A glutamate on one of the target's helices was the landmark of this site, ringed in the starting model by side chains from the binder's CDR2. The target was an ATP-binding protein from Hyphomicrobiales, possibly just one domain of it, and the binder was a 115-residue nanobody. All structures here were modelled, so every effect on binding is a prediction and not a measurement.

Target sequence: MIFVGGASGTGKTTAIERFVARHPDFIHLRASKILSDRKRPLQNLSFADLEENQLVLRNALLASNLRSKVILDGHATIPVTGGYYNVPVSFFDQLPLSALIFLWADPKILLQRKGAPVDARDVKVIEELQRVELQQMRFVANRRDCPFDTVNAMEEHMLEKLLLKHGEAVRFI

Starting nanobody: QVQLQESGGGLVQPGGSLRLSCAASGSLSGFYSVGWYRQPPGKQREWVATITDSGNIFYADSVKGRFAISRDNAKNTVYLQMNDLKPEDTAVYYCNARVFLSQSWGQGTQVTVSS

The two are predicted to dock like this:
């Protein structure tokens, strides 16, 4: 399983969908889709909602036979009122991870894609969000002793190369 | 596992049009994507078009501007409208659907473009 993280609006899901269309032996799992299919809230989350959502995700993934090339599209941190919720490392420890890829973008580009004015405060919020996500993903990668790469969202060909590379390293446990 | 049935293939002259249908045995409301693939004579299967549950649509460069993928959730059916058909479009066309960790392939429908 390859975990692909990154801030909302990087085009992460679209890039992975395009990749899987060209490479149908890969399976794209979207954490938000798994949760929404199971009637879980995705916005205005309490701490209890956050904990339950990670449990629901884990149970859905572990109940499945993860023997094929799988790309988990998600986040290692979730913004909350007054800070960030770090997805527990115990969630990642239970998954058959082979690599982590962090997809990042210039905050100004992310704001422009939203149709929002480029405000210095909003730029700093996005910078902080990407920094916290990167930090958590790097921690998980070090704990799991697995490959970790960062990719600029504007370099979609680099994401494709990394997905192909790590897809060839499928293991059975 | 979802079962898929392709239809709408046939013999057509160059420049002609066909509409392929992919009917699912179950609801498409839970699908992640539906795609069309084709296998030309003596060649490997190649990707043609995909529609995703997120609303994204992708085309291979060879069919952009000539083919259009769409879906009808009420009929549990995905369509491929093929316009300005060329001899190079001759292939068996396969539907593929993805639901969580599963994927299904149809049995294929033959499209032949010949004068």
């Amino acid at each position: 399983m390859i975990f692909v993280g990154g801030a909302s609006g990087t085009g992460k899901t679209t890039a992975i969908e395009r990749f899987v269309a060209r490479h149908p032996d890969f399976i794209h799992l979207r954490a938000s889709k798994i949760l929404s299919d199971r009637k879980r809230p995705l916005q205005n989350l309490s701490f209890a909602d956050l904990e339950e959502n990670q449990l629901v995700l884990r149970n859905a993934l572990l109940a499945s036979n993860l023997r094929s090339k799988v790309i988990l599209d998600g986040h290692a941190t979730i913004p909350v009122t007054g800070g960030y919720y770090n997805v527990p490392v115990s969630f990642f420890d239970q998954l058959p991870l082979s690599a982590l890829i962090f997809l990042w973008a210039d905050p100004k580009i992310l704001l422009q894609r939203k149709g929002a004015p480029v405000d210095a405060r909003d730029v700093k919020v996005i910078e902080e969000l990407q920094r916290v996500e990167l930090q958590q993903m790097r921690f998980v990668a070090n704990r799991r002793d697995c490959p970790f790469d960062t990719v600029n969202a504007m370099e979609e060909h680099m994401l494709e190369k990394l997905l192909l590379k790590h897809g060839e390293a499928v293991r059975f446990i | 596992q979802v079962q898929l049935q392709e239809s709408g293939g046939g013999l057509v002259q160059p420049g002609g049009s066909l509409r392929l249908s992919c009917a699912a045995s179950g609801s498409l409301s839970g699908f992640y994507s539906v795609g069309w693939y084709r296998q030309p004579p003596g060649k490997q299967r190649e990707w043609v078009a995909t529609i995703t549950d997120s609303g994204n649509i992708f085309y291979a460069d060879s069919v952009k501007g000539r083919f259009a993928i769409s879906r009808d959730n009420a009929k549990n059916t995905v369509y491929l409208q093929m316009n300005d058909l060329k001899p190079e479009d001759t292939a068996v066309y396969y539907c593929n659907a993805r639901v969580f960790l599963s994927q299904s392939w149809g049995q294929g429908t033959q499209v032949t473009v010949s004068s």

Numbering runs sequentially along each chain and follows no antibody scheme. The glutamate was the target's Glu17, with its basic Arg30 and Lys33 nearby. The nanobody's framework lay against the target's Ala21, Arg22 and Pro24, while CDR3 reached the loop backbone at Pro24 and Phe26 and a greasy patch around Ile27, Leu29, Ile34 and Leu66. Each mutant was built on the incumbent, the best design up to that point, and compared with it.

Once T52Q was in the sequence, predicted affinity was far lower. The binder's Thr52, in CDR2, had lain against the target's Glu17 and hydrogen-bonded to it. Glutamine can also donate a hydrogen bond, but its longer arm may have put the polar group in the wrong place. The mutant could not be docked reliably, so that remains a guess.

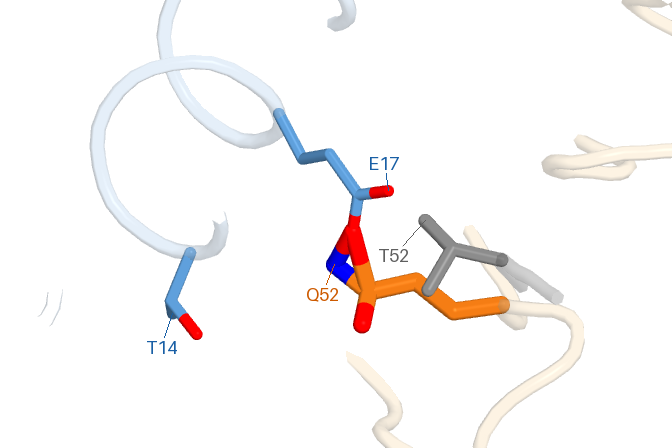
T52Q near the target's Thr14 and Glu17, with the old side chain gray, the new one orange and target residues blue. Here and below, any dashes link polar atoms that lie close in one sampled model; the text counts only contacts that most of the models share.

Following D53L/L101K, the binder was predicted to bind more weakly. In CDR2, Asp53 had formed salt bridges with the target's Arg30 and Lys33, whereas leucine merely rested against Lys33, and neighbouring Thr52 lost its bond to Glu17. In CDR3, Lys101 hydrogen-bonded to the target's Ser64 but gave up leucine's contact with Ile27 and Leu29. Either the lost charge pairing or the new charge beside a greasy patch could have been responsible.

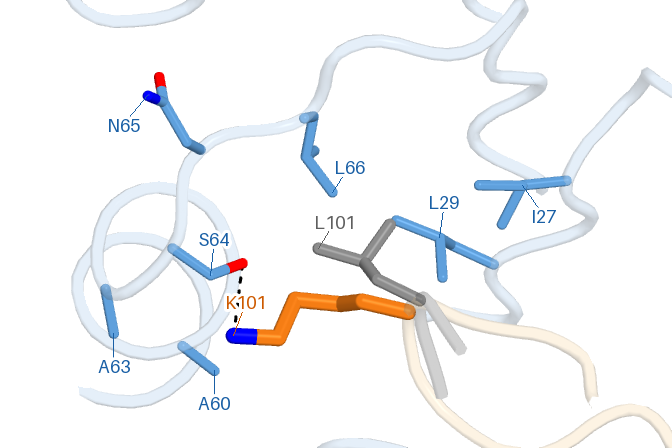
L101K among the target's Ile27, Leu29, Ser64 and Leu66.

Checked in silico, S54T looked like an upgrade. The binder's Ser54, in CDR2, had hydrogen-bonded to the target's Glu17, and threonine kept that bond while also nestling against the glutamate. Its extra methyl group probably added close contact without displacing the hydroxyl. This mutant became the incumbent.

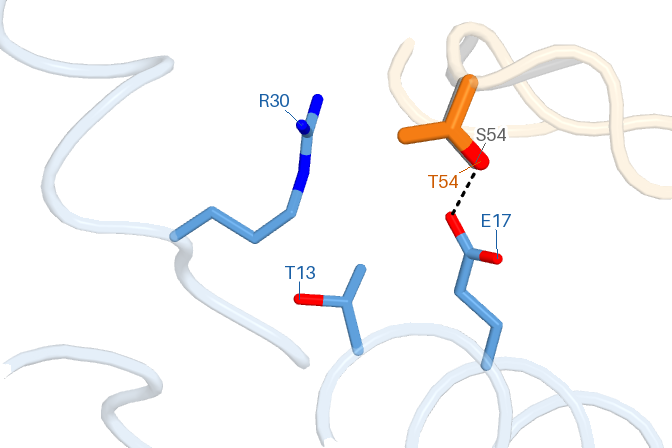
S54T beside the target's Thr13, Glu17 and Arg30.

F100V/Q103F, a pair of CDR3 swaps, hurt predicted binding. Phe100 had spanned the target's Leu29, Ile34 and Ala60, of which the smaller valine reached only Ile34. Phe103 traded glutamine's hydrogen bond to the target's Pro24 backbone for contact with Asp25 and Ile27, and the binder's Leu101 slipped off the target's Leu66. The cost could not be assigned to either swap alone.

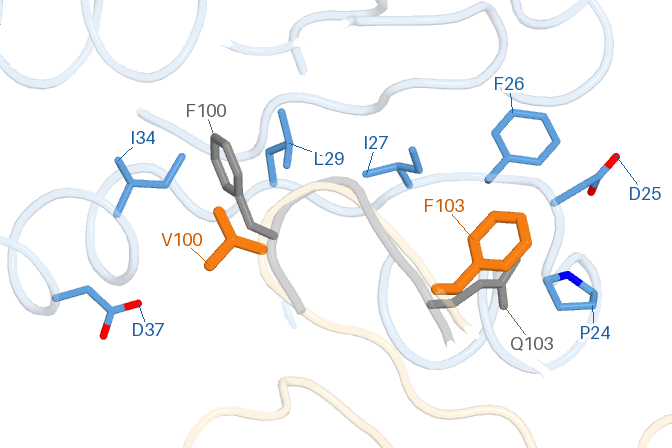
F100V/Q103F with the target's Pro24, Asp25, Ile27, Leu29 and Ile34.

Judged against the incumbent, the Y32I/T54Y mutant had a far looser predicted hold. Tyr32, in CDR1, had leaned on the target's His28, Leu29 and Lys33, and Thr54 had bonded to Glu17. No trustworthy arrangement emerged for the new complex. A tyrosine ring may have been too large for the spot beside Glu17, though the loss of the CDR1 ring could also have mattered.

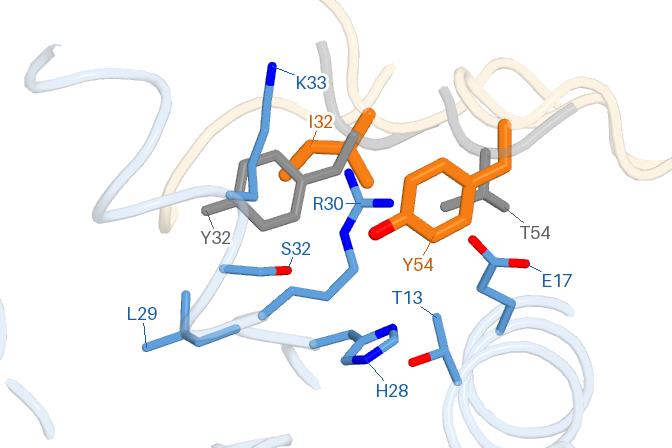
Y32I/T54Y near the target's Glu17, His28, Leu29 and Lys33.

Under D53P, the modelled interface became much weaker. The binder's Asp53 had sat uncomfortably near the like charge of the target's Glu17, but it had also paired with Arg30 and Lys33. Proline made no lasting contact with the target. Removing the repulsion apparently did not repay the lost salt bridges, and proline's rigid backbone may also have distorted CDR2.

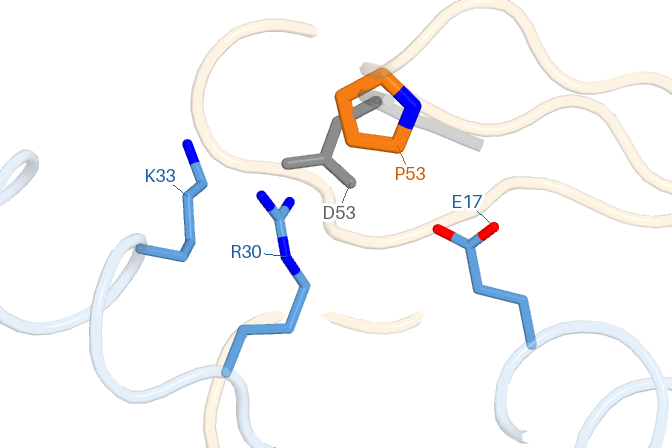
D53P facing the target's Glu17, Arg30 and Lys33.

With L101F in the sequence, computed affinity was lower. In the incumbent, Leu101 had touched the target's Leu29 and Leu66, and phenylalanine extended this to Ile27, Ser64 and Asn65. Elsewhere, however, the binder's Tyr32 came away from Leu29 and its Phe100 from Ala60. The larger ring seems to have won its own contacts at its neighbours' expense.

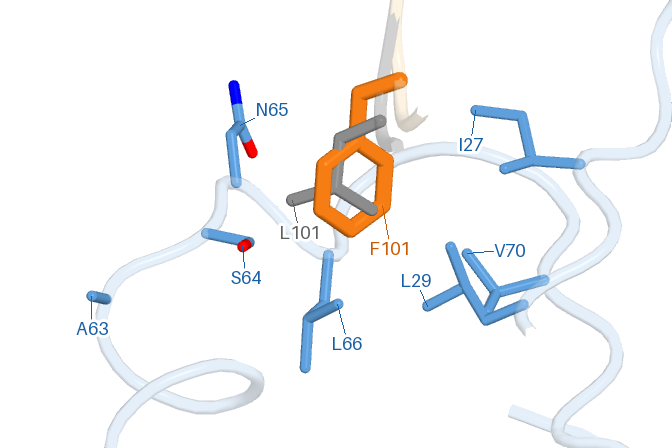
L101F among the target's Ile27, Leu29, Ser64, Asn65 and Leu66.

Following N56D, the nanobody was expected to bind more weakly. Asn56, in CDR2, had hydrogen-bonded to the target's Thr14 and Glu17. Aspartate kept the Thr14 bond but replaced an amide donor with a negative charge close to the glutamate. Repulsion would explain why the damage spread, with the binder's Thr54 losing its grip on Glu17 and its Thr50 leaving Ala21.

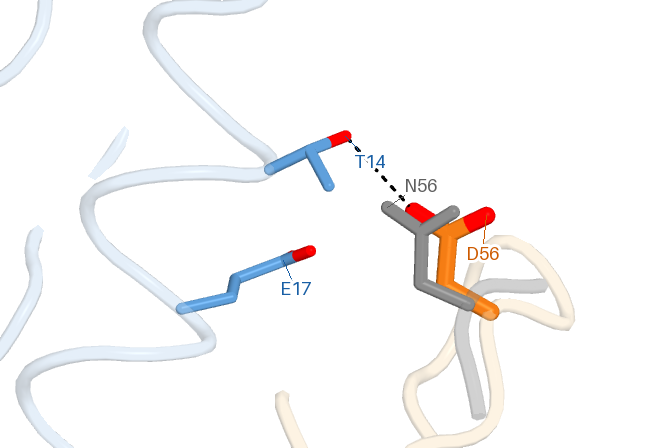
N56D next to the target's Thr14 and Glu17.

Y32W/Q103Y looked like a wash in silico. Trp32 kept tyrosine's contact with the target's Leu29 and Lys33, exchanged His28 for Ile34 and hydrogen-bonded to Asp37. Tyr103 lay against Ile27 instead of bonding to the Pro24 backbone. The binder's Leu101 also gained Ile27, while its Arg98 lost Val20. Gains and losses may have cancelled, and the incumbent stayed.

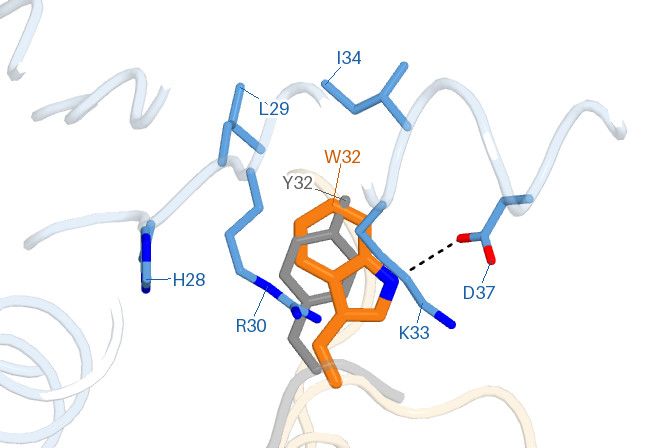
Y32W with the target's His28, Leu29, Lys33, Ile34 and Asp37.

Binding was computed for T52F/F100Y, and the pair helped. Phe52 gave up threonine's hydrogen bond to the target's Glu17 but covered Glu17, Val20 and Ala21, a stretch of helix whose small nonpolar side chains suit a flat ring. Tyr100 stayed on Leu29 and Ile34, left Ala60 and bonded to Ser64 through its new hydroxyl. The binder's Tyr32 lost touch with Leu29. Both swaps were carried forward, with their separate shares unknown.

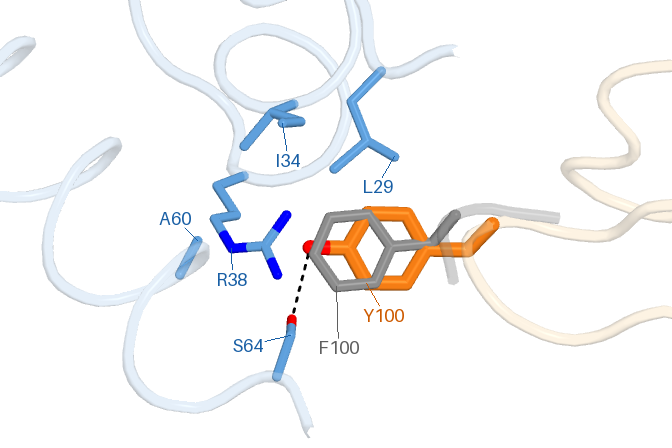
F100Y near the target's Leu29, Ile34, Ala60 and Ser64.

Against the new incumbent, the predicted hold of Y32D/Y100G was neither firmer nor looser. Tyr32 had by now settled against the target's Val20 and His28, hydrogen-bonding to the latter. Asp32 instead formed a salt bridge with Lys33, while the binder's Asp53 lost its own bridge to that lysine. Gly100 only grazed Ile27 and Leu29. Two aromatic rings had gone at no evident cost, and the swaps were not kept.

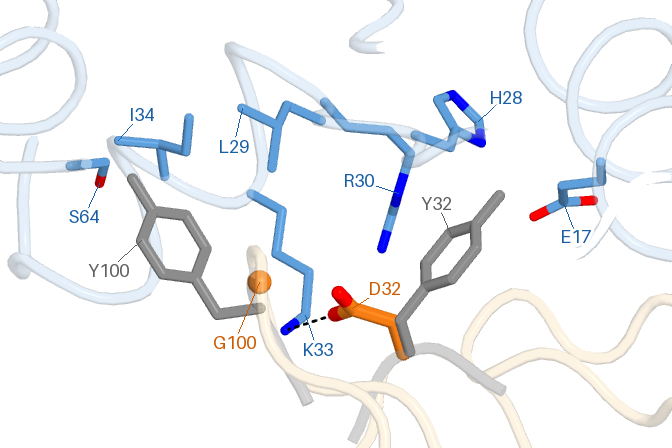
Y32D/Y100G with the target's His28, Leu29, Lys33, Ile34 and Ser64.

Under F52W/D53L, the predicted interface was far weaker. Trp52 still touched the target's Glu17 and Val20, bonded to the Glu17 backbone and reached His28, but it lost Ala21. Leu53 again offered only contact with Lys33 in place of the salt bridges to Arg30 and Lys33. Every mutant lacking Asp53 had fared badly, which cast suspicion on that swap, although tryptophan's bulk may have added to the loss.

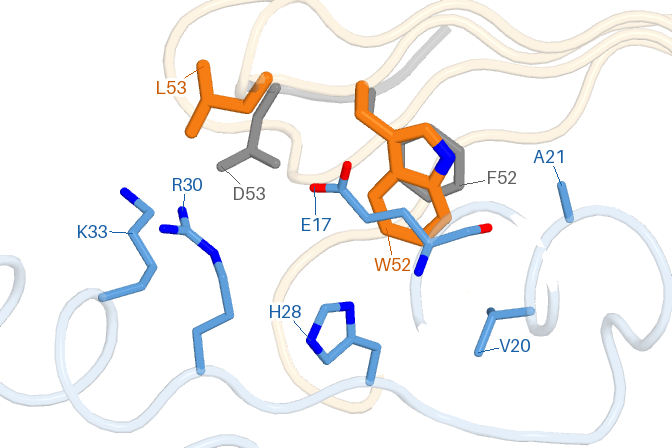
F52W/D53L beside the target's Glu17, Val20, Ala21, Arg30 and Lys33.

Once Y100G was introduced alone, predicted affinity was essentially unchanged. Glycine kept no stable contact where tyrosine had met the target's Leu29, Ile34 and Ser64, and the binder's Asp53 again lost its bridge to Lys33. The contacts do not explain why this cost so little. The result suggested that the ring was dispensable here, and that Y32D had been roughly neutral in the earlier pairing. The incumbent kept Tyr100.

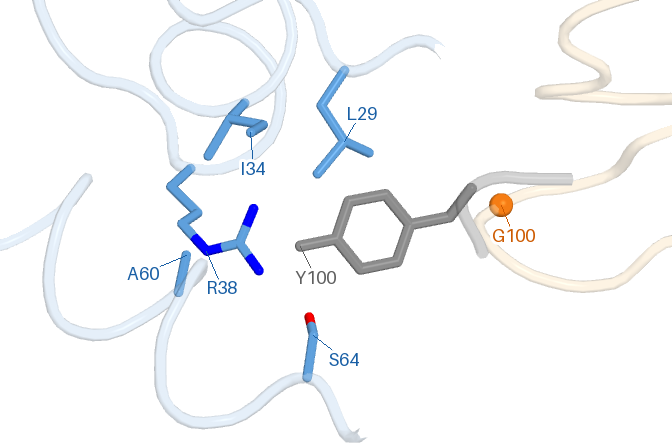
Y100G near the target's Leu29, Ile34, Ala60 and Ser64.

Following Y32D/R98K, the binder was predicted to bind more strongly. Asp32 again left the target's Val20 and His28 to pair with Lys33. In CDR3, Lys98 preserved arginine's hydrogen bonds to the Pro24 and Phe26 backbone and added contact with Ile27. The binder's Leu101 reached the target's Val70, while Tyr100 lost its bond to Ser64. The slimmer lysine may have let CDR3 settle closer, but it was not tested alone. Both swaps entered the incumbent.

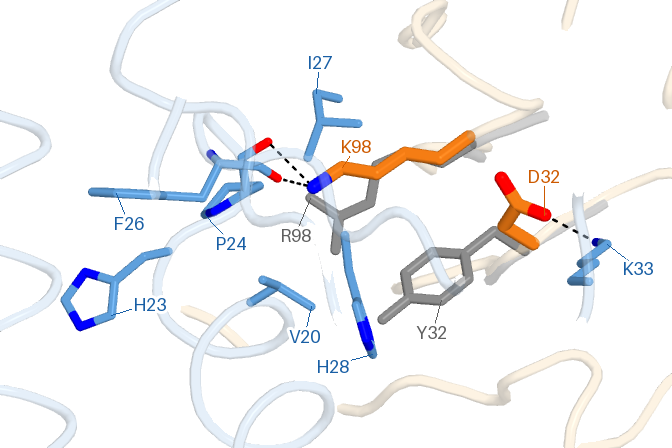
Y32D/R98K with the target's Pro24, Phe26, Ile27, His28 and Lys33.

Checked in silico, D32F/F58I looked like a severe downgrade. Phe32 abandoned the salt bridge to the target's Lys33 and lay against His28 and Arg30. In CDR2, Phe58 had stretched across Thr14, Glu17 and Arg18, whereas isoleucine reached only Arg18. The binder's Thr50 lost Ala21, and its Phe52 lost both Val20 and Ala21. Since position 32 had accepted rings before, the likelier cause was that Phe58 had helped seat CDR2 on the helix.

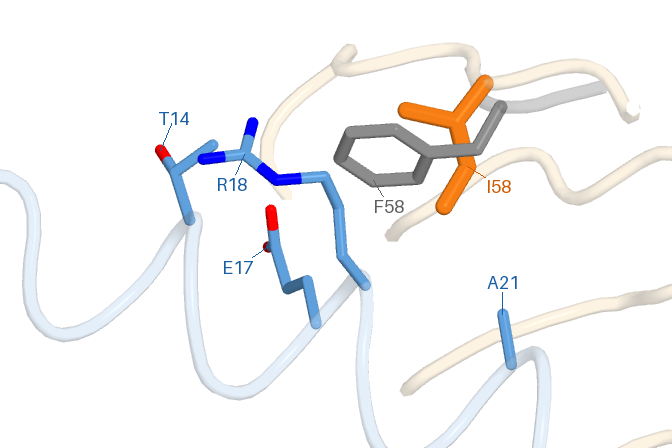
F58I against the target's Thr14, Glu17, Arg18 and Ala21.

When K98Y was modelled, it hurt binding. Tyrosine kept the hydrogen bonds to the target's Pro24 and Phe26 backbone and the contact with Ile27. It no longer pressed against Pro24, however, and the binder's Leu101 lost Val70. A flexible, positively charged side chain, as lysine and arginine both are, probably suited these backbone carbonyls better than a stiff neutral ring.

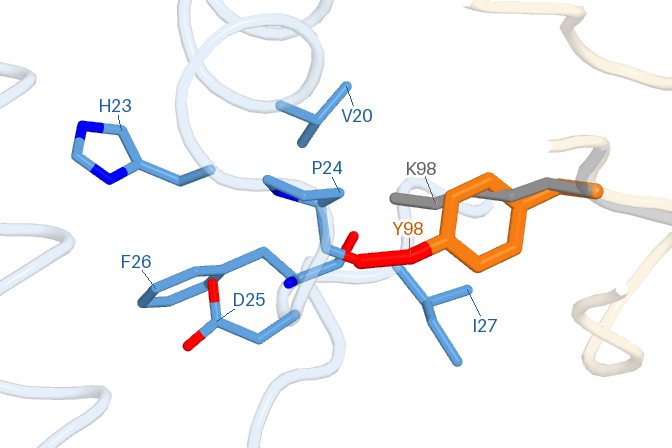
K98Y beside the target's Pro24, Phe26 and Ile27.

Relative to the incumbent, F52K/T54H had a much looser computed hold. Lys52 touched the target's Glu17 without forming a salt bridge and left Val20 and Ala21. His54 kept a hydrogen bond to Glu17 but lost threonine's snug fit against Glu17 and Arg30. The binder's Asn56 lost its Glu17 bond and Asp53 drew back from Glu17 and Lys33, though Lys98 gained Val20. Together the swaps appeared to unseat CDR2, despite placing a positive charge near the glutamate.

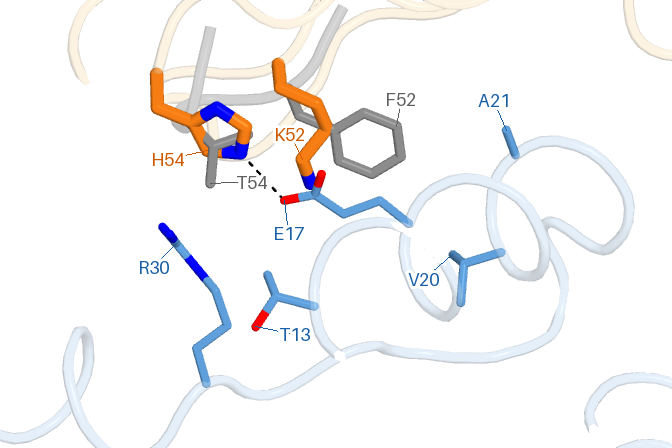
F52K/T54H around the target's Glu17, Val20, Ala21 and Arg30.

Under G30H/L101I, the predicted interface was neither stronger nor weaker. In CDR1, Gly30 had only brushed the target's Lys33, and histidine found no consistent partner. Ile101 retained leucine's contact with Leu29 and Ser64 but lost Leu66 and Val70, while the binder's Tyr100 regained its bond to Ser64. That may have offset the loss, or a similarly sized aliphatic side chain may simply have been enough. Neither swap was kept.

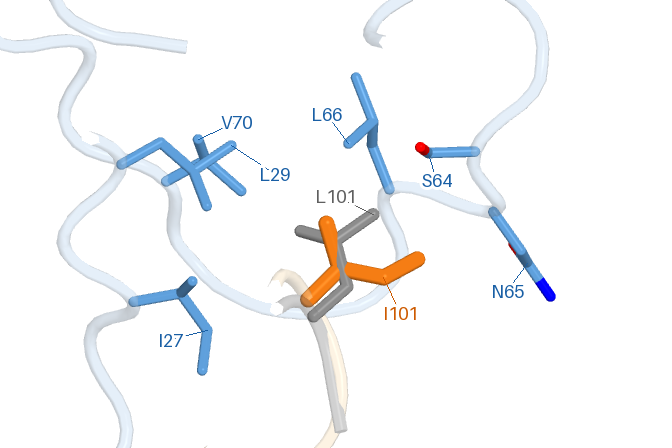
L101I among the target's Leu29, Ser64, Leu66 and Val70.

The best design overall was therefore Y32D/T52F/T54 in CDR1 and CDR2 together with Lys98 and Tyr100 in CDR3, or Y32D/T52F/S54T/R98K/F100Y relative to the start. It was predicted to bind far better than the starting nanobody, and its interface was modelled with confidence.

Final nanobody: QVQLQESGGGLVQPGGSLRLSCAASGSLSGFDSVGWYRQPPGKQREWVATIFDTGNIFYADSVKGRFAISRDNAKNTVYLQMNDLKPEDTAVYYCNAKVYLSQSWGQGTQVTVSS

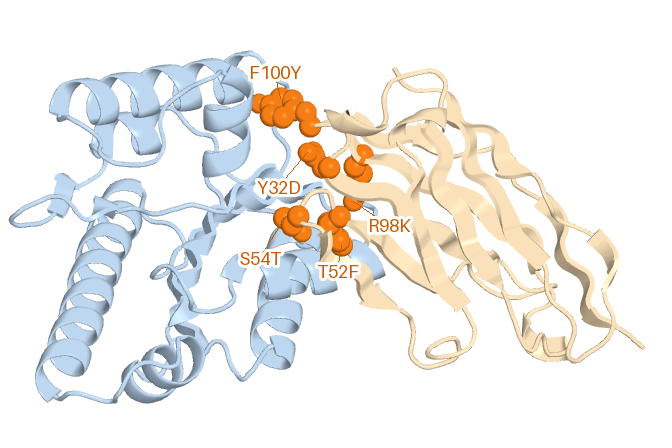
The whole final complex, with the target pale blue, the binder pale orange and side chains that differ from the start shown as orange spheres.

The predictions favored a close-fitting CDR2 on the target's Glu17 helix. That meant small neutral hydrogen-bond donors at binder positions 54 and 56, phenylalanine at 52 over Val20 and Ala21, and another at 58 across Thr14, Glu17 and Arg18. They also favored aspartate at 53, facing the target's Arg30 and Lys33, while an aspartate at 32 could pair with Lys33 too. The framework's Tyr37, Trp47 and Trp105 supported the interface around Ala21, Arg22 and Pro24 but were never varied.

In CDR3, the models preferred a flexible basic residue at 98 for the target's Pro24 and Phe26 backbone, and leucine or isoleucine at 101 for the patch around Leu29. Positions 32 and 100 were more forgiving than their contacts implied. The predictions argued against an acid at 56, glutamine at 52, proline at 53, tyrosine at 98 and phenylalanine at 101. Less certainly, because the evidence came from paired swaps, they also disfavored lysine or tryptophan at 52, leucine at 53, a ring at 54, isoleucine at 58 and a charge at 101.